The target was dihydroneopterin aldolase from Gammaproteobacteria, an enzyme of folate biosynthesis. The site was mostly helical, with adjoining loops and a short piece of strand, and the binder was an antibody Fv.

Target sequence: MSDSVLIEGLAVETVVGVYDWEREVDQRLMVDLEMAWDNRVPGASDDVRDALDYAAVSARVVACLQALKPRLLEHGAEALATDLQDAFGIAWLRLTLKKPGAVPEAQWVGVRIERGAR

Starting design: VH: QVQLVQSGAEVKKPGASVKVSCKASGYTFTDSFINWVRQAPGQGLEWMGWIDPGEGNTNYAQKVQGRVTMTADTSTSTAYMDLRSLRSDDTAVYYCARRIVDENGILMDVWGQGTTVTVSS VL: DIVMTQTPLSLSVTPGQPASISCKSSQSSDKLNSSFSFYWYLQKPGQPPQLLIYKASNRFSGVPDRFSGSGSGTDFTLKISRVEAEDVGIYYCMQQFQGAYTFGQGTKVEIK

Here is the predicted structure of the unmutated complex.
Amino acid sequence: MSDSVLIEGLAVETVVGVYDWEREVDQRLMVDLEMAWDNRVPGASDDVRDALDYAAVSARVVACLQALKPRLLEHGAEALATDLQDAFGIAWLRLTLKKPGAVPEAQWVGVRIERGAR
Amino acid sequence: QVQLVQSGAEVKKPGASVKVSCKASGYTFTDSFINWVRQAPGQGLEWMGWIDPGEGNTNYAQKVQGRVTMTADTSTSTAYMDLRSLRSDDTAVYYCARRIVDENGILMDVWGQGTTVTVSS
Amino acid sequence: DIVMTQTPLSLSVTPGQPASISCKSSQSSDKLNSSFSFYWYLQKPGQPPQLLIYKASNRFSGVPDRFSGSGSGTDFTLKISRVEAEDVGIYYCMQQFQGAYTFGQGTKVEIK
Repeated sequence: MSDSVLIEGLAVETVVGVYDWEREVDQRLMVDLEMAWDNRVPGASDDVRDALDYAAVSARVVACLQALKPRLLEHGAEALATDLQDAFGIAWLRLTLKKPGAVPEAQWVGVRIERGAR
Repeated sequence: QVQLVQSGAEVKKPGASVKVSCKASGYTFTDSFINWVRQAPGQGLEWMGWIDPGEGNTNYAQKVQGRVTMTADTSTSTAYMDLRSLRSDDTAVYYCARRIVDENGILMDVWGQGTTVTVSS
Repeated sequence: DIVMTQTPLSLSVTPGQPASISCKSSQSSDKLNSSFSFYWYLQKPGQPPQLLIYKASNRFSGVPDRFSGSGSGTDFTLKISRVEAEDVGIYYCMQQFQGAYTFGQGTKVEIK
């Protein structure tokens, strides 16, 4: 099944990074998510209870990253993927976590992971 | 100090139900999931499911799906596990454990003392 | 469904000697970071389980440095460099996968 629910460009303010100054301030991370979901059921029923609640997912993303305060983007991505698959029963997801300002010559650097099976 | 304190031992007959409580203290109850794990005499640990006290969502292990209901009362910071249609192989010690997300990652770090449930005719 | 297989199921160890416990997962995938979701627990006699190792190799707060975890993929190991009397109990590996948790059968460690 190739159906997905998307969240693109979700901004999260949290502590991220390994340097001392980074541990003392919030930085803005951007999150892109693609989550496997059979949209045929809510597509037929028009019942919100059958759909993946992307507002709830977005809120969970923010809460998870703010609790985690990751040193590495890789750790943030892994923990977030695990937490979302737990909380929402998402069989497969693709997650991109972007950090602006980490490399002066780049607009942002980021990591992308895929977890689970479609 | 983070604590999970569970209700006392229960003796039940087959076909009855049991409701075990798990009272949390020392942290914000709605910030963490509560897992339920059981251990039959002389056997290993078996995960039964979890509840998110903040949202009320649950996830149950396939083996107990349909017989278990997990609930939470945020006003008393107490989680409950209700197991119905009891069988003799449900005899076990039942533990609650919190699942937390923090700077270390995702941890099941604090466990209750356990509640012995005996199912016998 | 994941199956976690521990070996040995029982160890009898002379105090001060090392011990090693293996755990193998039936699940392997390039879409699962098994190390991230891999844990070790100790259940001392008459007590609930307590967390020892998270993320396959990180010691939980208060765990002595004689405990070490290693491994990745499907193969994980817990080592105790010098077994002490307080280390007696049943050791469980555990892996989280897609909202569910699976424990190994347990390894009983005793002092001889």

All structures and binding effects described here were predicted, and none was measured. Residues are numbered sequentially along each chain rather than by an antibody scheme, and binder residues are marked VH or VL. Each variant was made from, and compared with, the working design, meaning the best one up to that point.

## VH Asp102→Gln

In the starting design, VH Asp102 of CDR-H3 only grazed target Ala67 and Leu68. Predicted affinity fell sharply with glutamine in its place, and the change was dropped.

The variant could not be placed reliably on the target, so its contacts were unknown. The aspartate's faint contacts did not explain so large a loss.

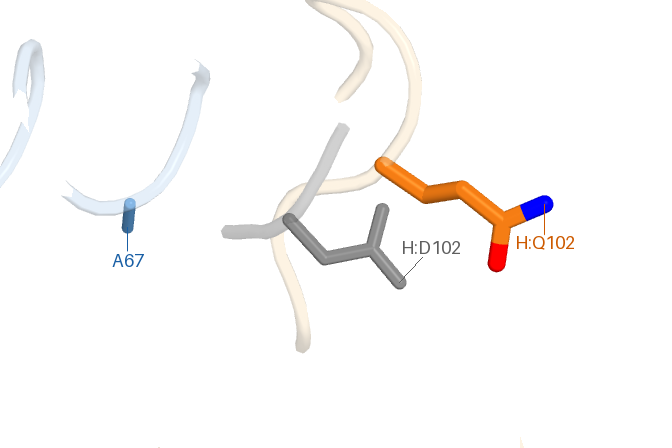
VH Asp102→Gln laid onto the working design's pose near target Ala67, with the old side chain gray, the new one orange and the target blue. Throughout, dashed lines are the polar contacts of just the one model drawn; the text counts only contacts that most of the models share.

## VH Asn104→Leu

Further along CDR-H3, VH Asn104 made marginal contact with target His75. Computed binding stayed about level with leucine, and the working design kept asparagine.

Leucine touched His75 just as lightly. A side chain so little engaged probably gained nothing from becoming hydrophobic.

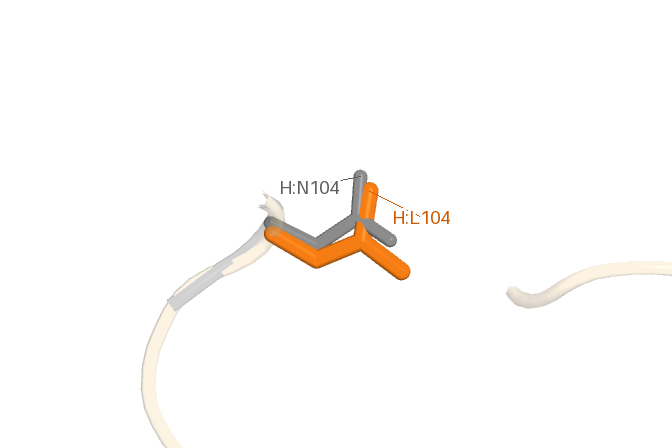
VH Asn104→Leu, with no target residue near enough to be drawn.

## VH Gly105→Ala

This change added a methyl group to VH Gly105, a CDR-H3 residue that brushed target Leu68 and His75. The calculation strongly disfavored it, so glycine stayed.

No dependable binding pose emerged. Glycine fits tight spaces and allows backbone angles that strain other residues, and either property may have mattered here.

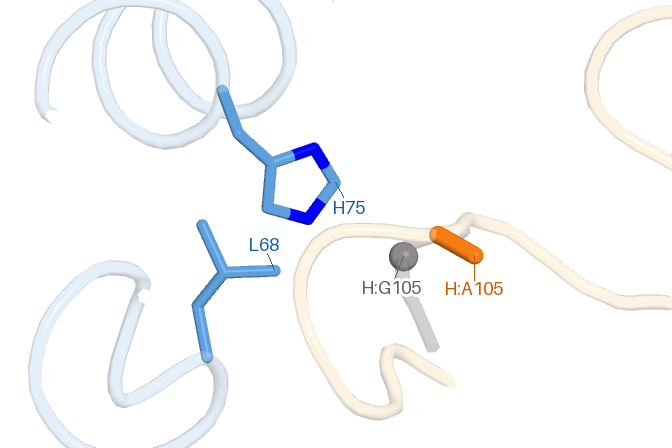
VH Gly105→Ala overlaid on the working design's pose, with target Leu68 and His75.

## VH Phe33→Tyr

VH Phe33 in CDR-H1 packed against target Arg60 and Ala87, and tyrosine added a hydroxyl to its ring. The variant was expected to be a much weaker binder and was set aside.

Its position on the target was uncertain. The ring tip may have lacked either room for a hydroxyl or a hydrogen-bond partner to offset burying it.

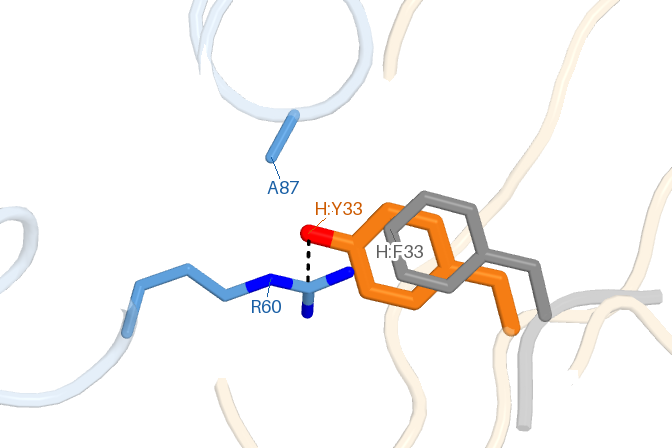
VH Phe33→Tyr beside target Arg60 and Ala87.

## VH Phe33→Gln

Glutamine replaced the same ring, which lay against target Arg60 and Ala87, with a flexible polar side chain. Computed binding went down steeply, and phenylalanine remained.

The modelled complex was too doubtful to read contacts from. Together with the tyrosine result, this suggested a preference for a flat, wholly nonpolar group against the arginine side chain and alanine methyl.

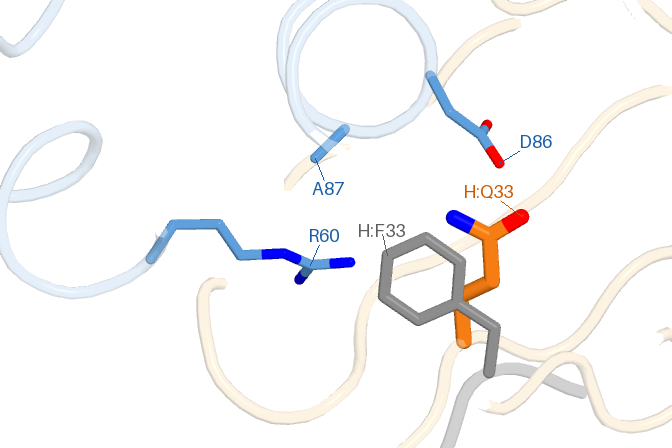
VH Phe33→Gln with target Arg60, Asp86 and Ala87.

## VH Asp102→Val

Valine put a branched hydrophobic side chain where VH Asp102 skimmed target Ala67 and Leu68. It was heavily disfavored by the calculation and was not kept.

There was no trustworthy pose. Nonpolar neighbors on the target were evidently not enough to make valine suitable, perhaps because the aspartate helped to shape CDR-H3.

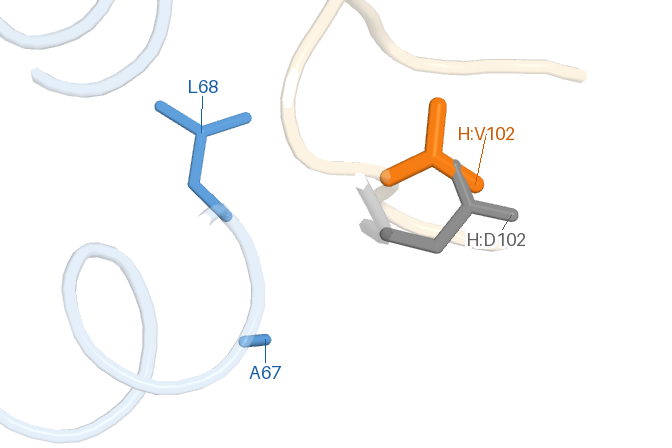
VH Asp102→Val placed on the working design's pose, next to target Ala67 and Leu68.

## VH Arg99→Glu

VH Arg99 in CDR-H3 formed salt bridges with target Asp83 and Asp86 and packed against the latter, while lying near the like charge of target Arg60. Reversing its charge caused a large fall in predicted affinity, and arginine was retained.

The variant had no well-defined placement. Any attraction to Arg60 was probably outweighed by losing the salt bridges and facing the aspartates with another carboxylate.

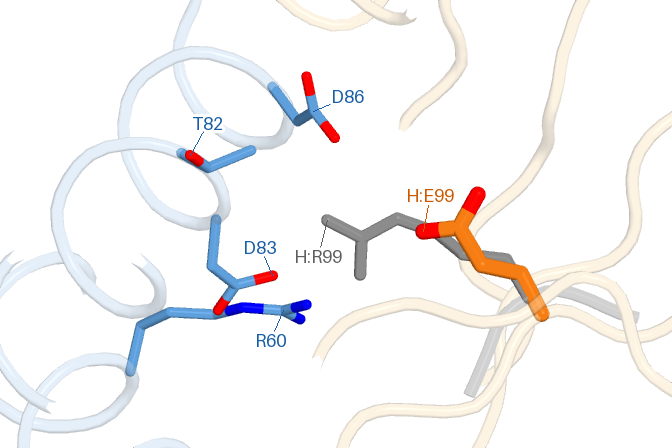
VH Arg99→Glu superimposed on the working design's pose, with target Arg60, Thr82, Asp83 and Asp86.

## VL Phe36→Asn

In CDR-L1, VL Phe36 rested on a helical patch formed by target His75, Glu78, Ala79 and Thr82. With asparagine there, the Fv was expected to bind far more weakly, so the working design stood.

New contacts could not be assigned with confidence. A small amide presumably could not cover the helix surface as the ring had.

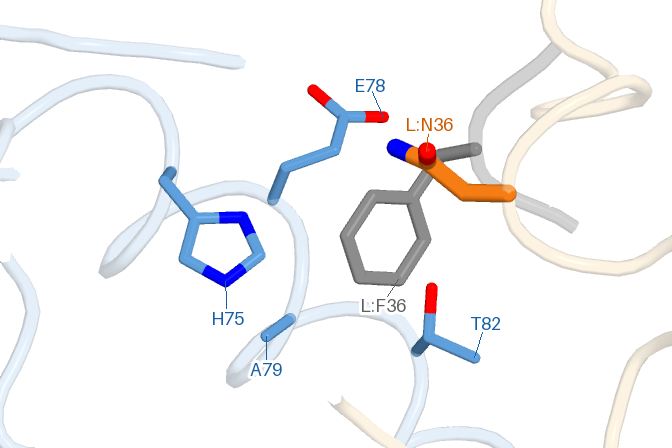
VL Phe36→Asn facing target His75, Glu78, Ala79 and Thr82.

## VL Phe36→Thr

Threonine offered a methyl and a hydroxyl in place of the ring that covered target His75, Glu78, Ala79 and Thr82. Computed binding dropped a long way, and the change was discarded.

This complex was also uncertain. Both replacements were smaller and more polar than phenylalanine, suggesting that the patch favored broad nonpolar packing despite its own polar groups.

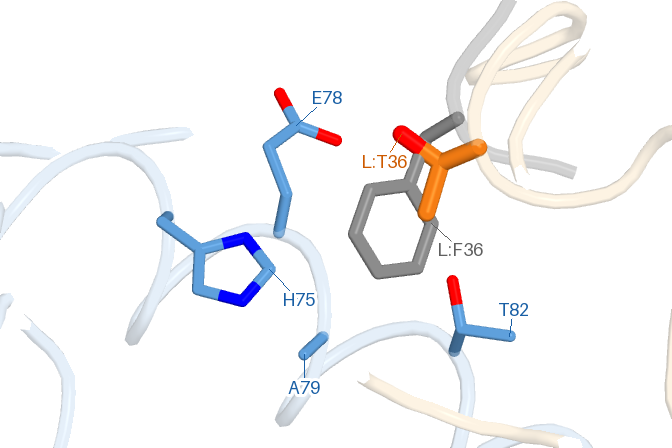
VL Phe36→Thr with target His75, Glu78, Ala79 and Thr82.

## VL Tyr101→Leu

VL Tyr101 of CDR-L3 was only just in contact with target Asp86. Leucine lowered predicted affinity greatly, leaving tyrosine in the working design.

No reliable arrangement of the complex was found. Leucine lacked both a hydroxyl that could reach the aspartate and a ring that might brace neighboring loops, and either loss could have been responsible.

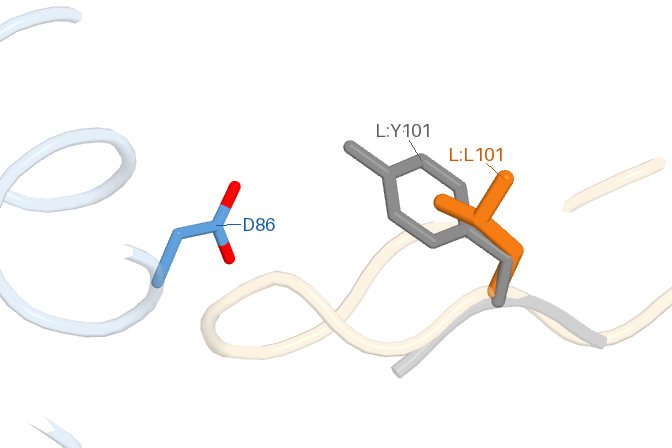
VL Tyr101→Leu laid over the working design's pose near target Asp86.

## VH Val101→Asn

VH Val101 in CDR-H3 lightly touched target Cys64, Ala67, Leu68 and Asp83. The asparagine variant was disfavored by a wide margin in the calculation and went no further.

Its binding geometry remained unresolved. Because these surroundings were largely nonpolar, an amide may have had to shed water without gaining hydrogen bonds in return.

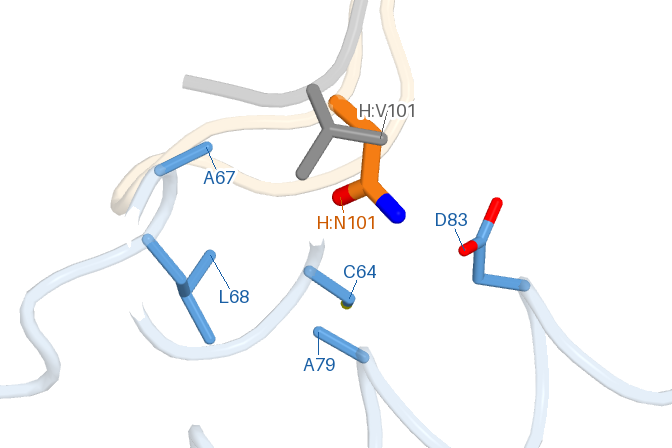
VH Val101→Asn on the working design's pose, among target Cys64, Ala67, Leu68, Ala79 and Asp83.

## VH Asp102→Lys

Lysine lengthened the side chain and reversed the charge of VH Asp102, at the fringe of target Ala67 and Leu68. A far weaker binder was expected as a result, and aspartate stayed.

The model gave no credible pose. Neutral polar, hydrophobic and positive replacements had now all fared badly, hinting that aspartate's charge or its influence on loop shape mattered more than its direct contacts.

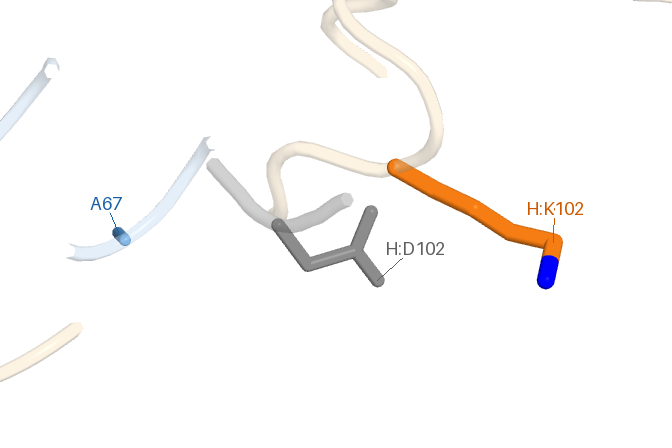
VH Asp102→Lys overlaid on the working design's pose beside target Ala67.

## VH Glu55→Leu

VH Glu55 in CDR-H2 had no consistent contact with the target. Predicted affinity rose sharply with leucine, and this variant became the working design.

VH Leu55 packed against target Phe88. Elsewhere, VH Asn57 gained a hydrogen bond to the backbone of target Ala87, and VH Val101 settled against target Leu68. Leucine probably suited the aromatic surface better than a charged, hydrated glutamate did, and may have let the other residues sit closer.

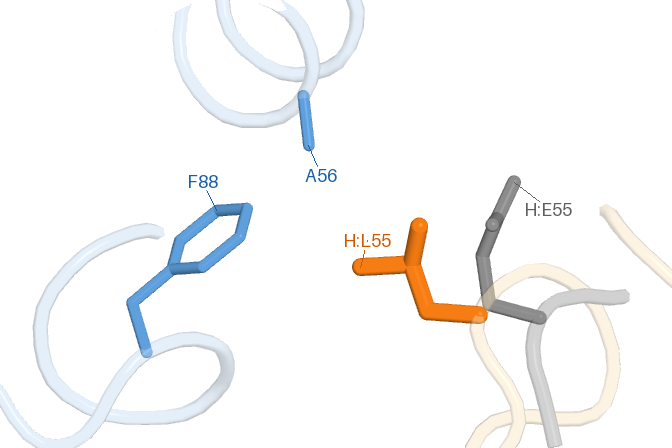
VH Glu55→Leu with target Ala56 and Phe88.

## VH Arg99→Trp

In the design now carrying VH Leu55, tryptophan replaced the arginine that paired with target Asp83 and Asp86 near target Arg60. Computed binding went down markedly, and the change was not carried forward.

The variant could not be positioned with confidence. A bulky neutral ring cannot form salt bridges, so this result, like that for glutamate, pointed to a need for positive charge.

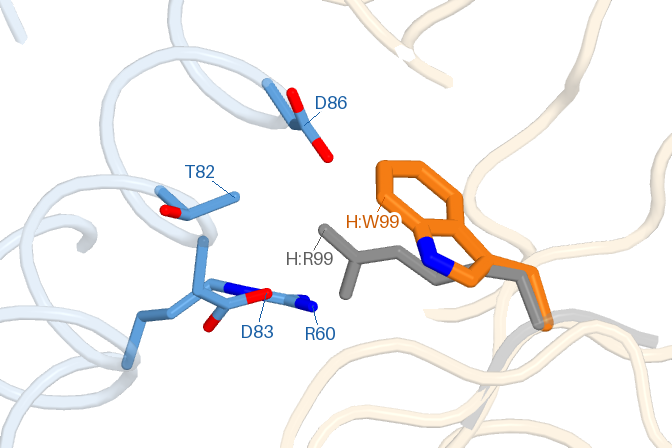
VH Arg99→Trp set on the working design's pose, with target Arg60, Thr82, Asp83 and Asp86.

## VL Ala100→Thr

VL Ala100 in CDR-L3 made no lasting contact with the target. The calculation favored threonine, which joined VH Leu55 in the working design.

Threonine had no steady target contact either, but packing was gained elsewhere: VL Gln98 against target Gln85, VH Leu55 against target Ala56, and VH Trp50 against target Ala87, a contact also present in the starting design. The benefit was therefore probably indirect, perhaps through the shape of CDR-L3 or its fit against VH.

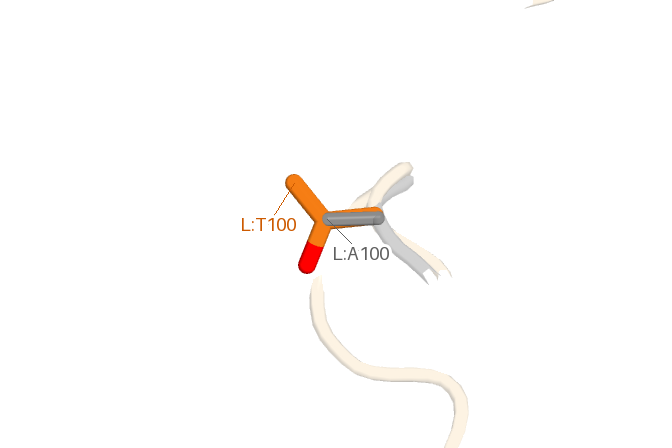
VL Ala100→Thr, with no target residue close enough to appear.

## VL Lys55→Arg

VL Lys55 of CDR-L2 lay against target His75. Exchanging it for arginine left predicted affinity essentially unchanged, so lysine was kept.

Arginine packed against the same histidine. Either long, positively charged side chain seemed able to supply this contact.

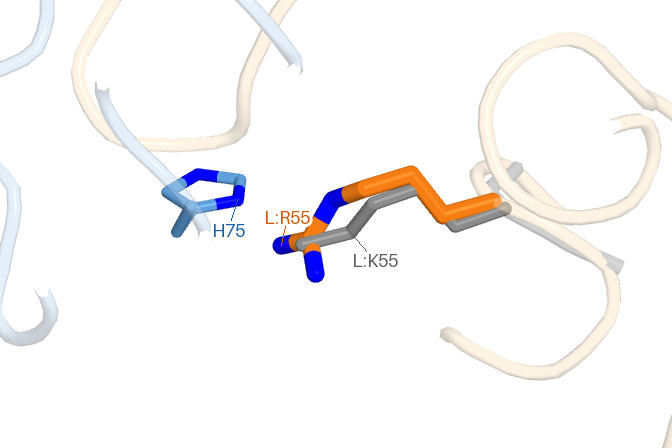
VL Lys55→Arg next to target His75.

## The final design

The best design overall carried VH Glu55→Leu + VL Ala100→Thr. It was expected to be a much stronger binder than the starting design, and its interface was modelled with confidence.

Final design: VH: QVQLVQSGAEVKKPGASVKVSCKASGYTFTDSFINWVRQAPGQGLEWMGWIDPGLGNTNYAQKVQGRVTMTADTSTSTAYMDLRSLRSDDTAVYYCARRIVDENGILMDVWGQGTTVTVSS VL: DIVMTQTPLSLSVTPGQPASISCKSSQSSDKLNSSFSFYWYLQKPGQPPQLLIYKASNRFSGVPDRFSGSGSGTDFTLKISRVEAEDVGIYYCMQQFQGTYTFGQGTKVEIK

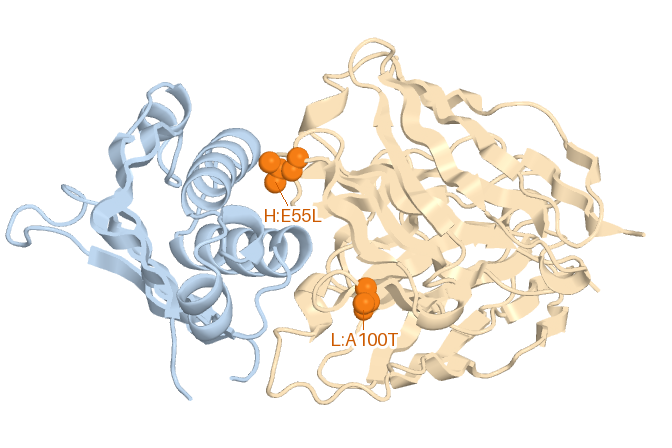
The whole final complex, with the target pale blue, the binder pale orange and the changed side chains, VH Leu55 and VL Thr100, as orange spheres.

## What this target wants from a binder

The predictions favored positive charge and hydrogen-bond donors opposite target Asp83 and Asp86. In the final model, VH Arg99 formed salt bridges with both, while VL Gln96, VL Tyr101 and the backbone of VL Gly99 hydrogen-bonded to Asp86. Glutamate or tryptophan in place of the arginine was strongly disfavored, as was leucine in place of the tyrosine.

Around this polar center, the predictions favored nonpolar packing: VH Phe33 on target Arg60 and Ala87, VL Phe36 on the target helix from His75 to Thr82, VH Val101 on target Ala67 and Leu68, and VH Leu55 on target Ala56 and Phe88. That leucine gave the largest computed gain. The calculations argued against more polar side chains at these positions, even the added hydroxyl of tyrosine at VH position 33.

Sparse contact did not mean that a position was free to change. The predictions favored keeping VH Asp102 and VH Gly105 and having threonine at VL position 100, possibly to preserve or adjust loop shape. They were largely indifferent between asparagine and leucine at VH position 104, and between lysine and arginine at VL position 55.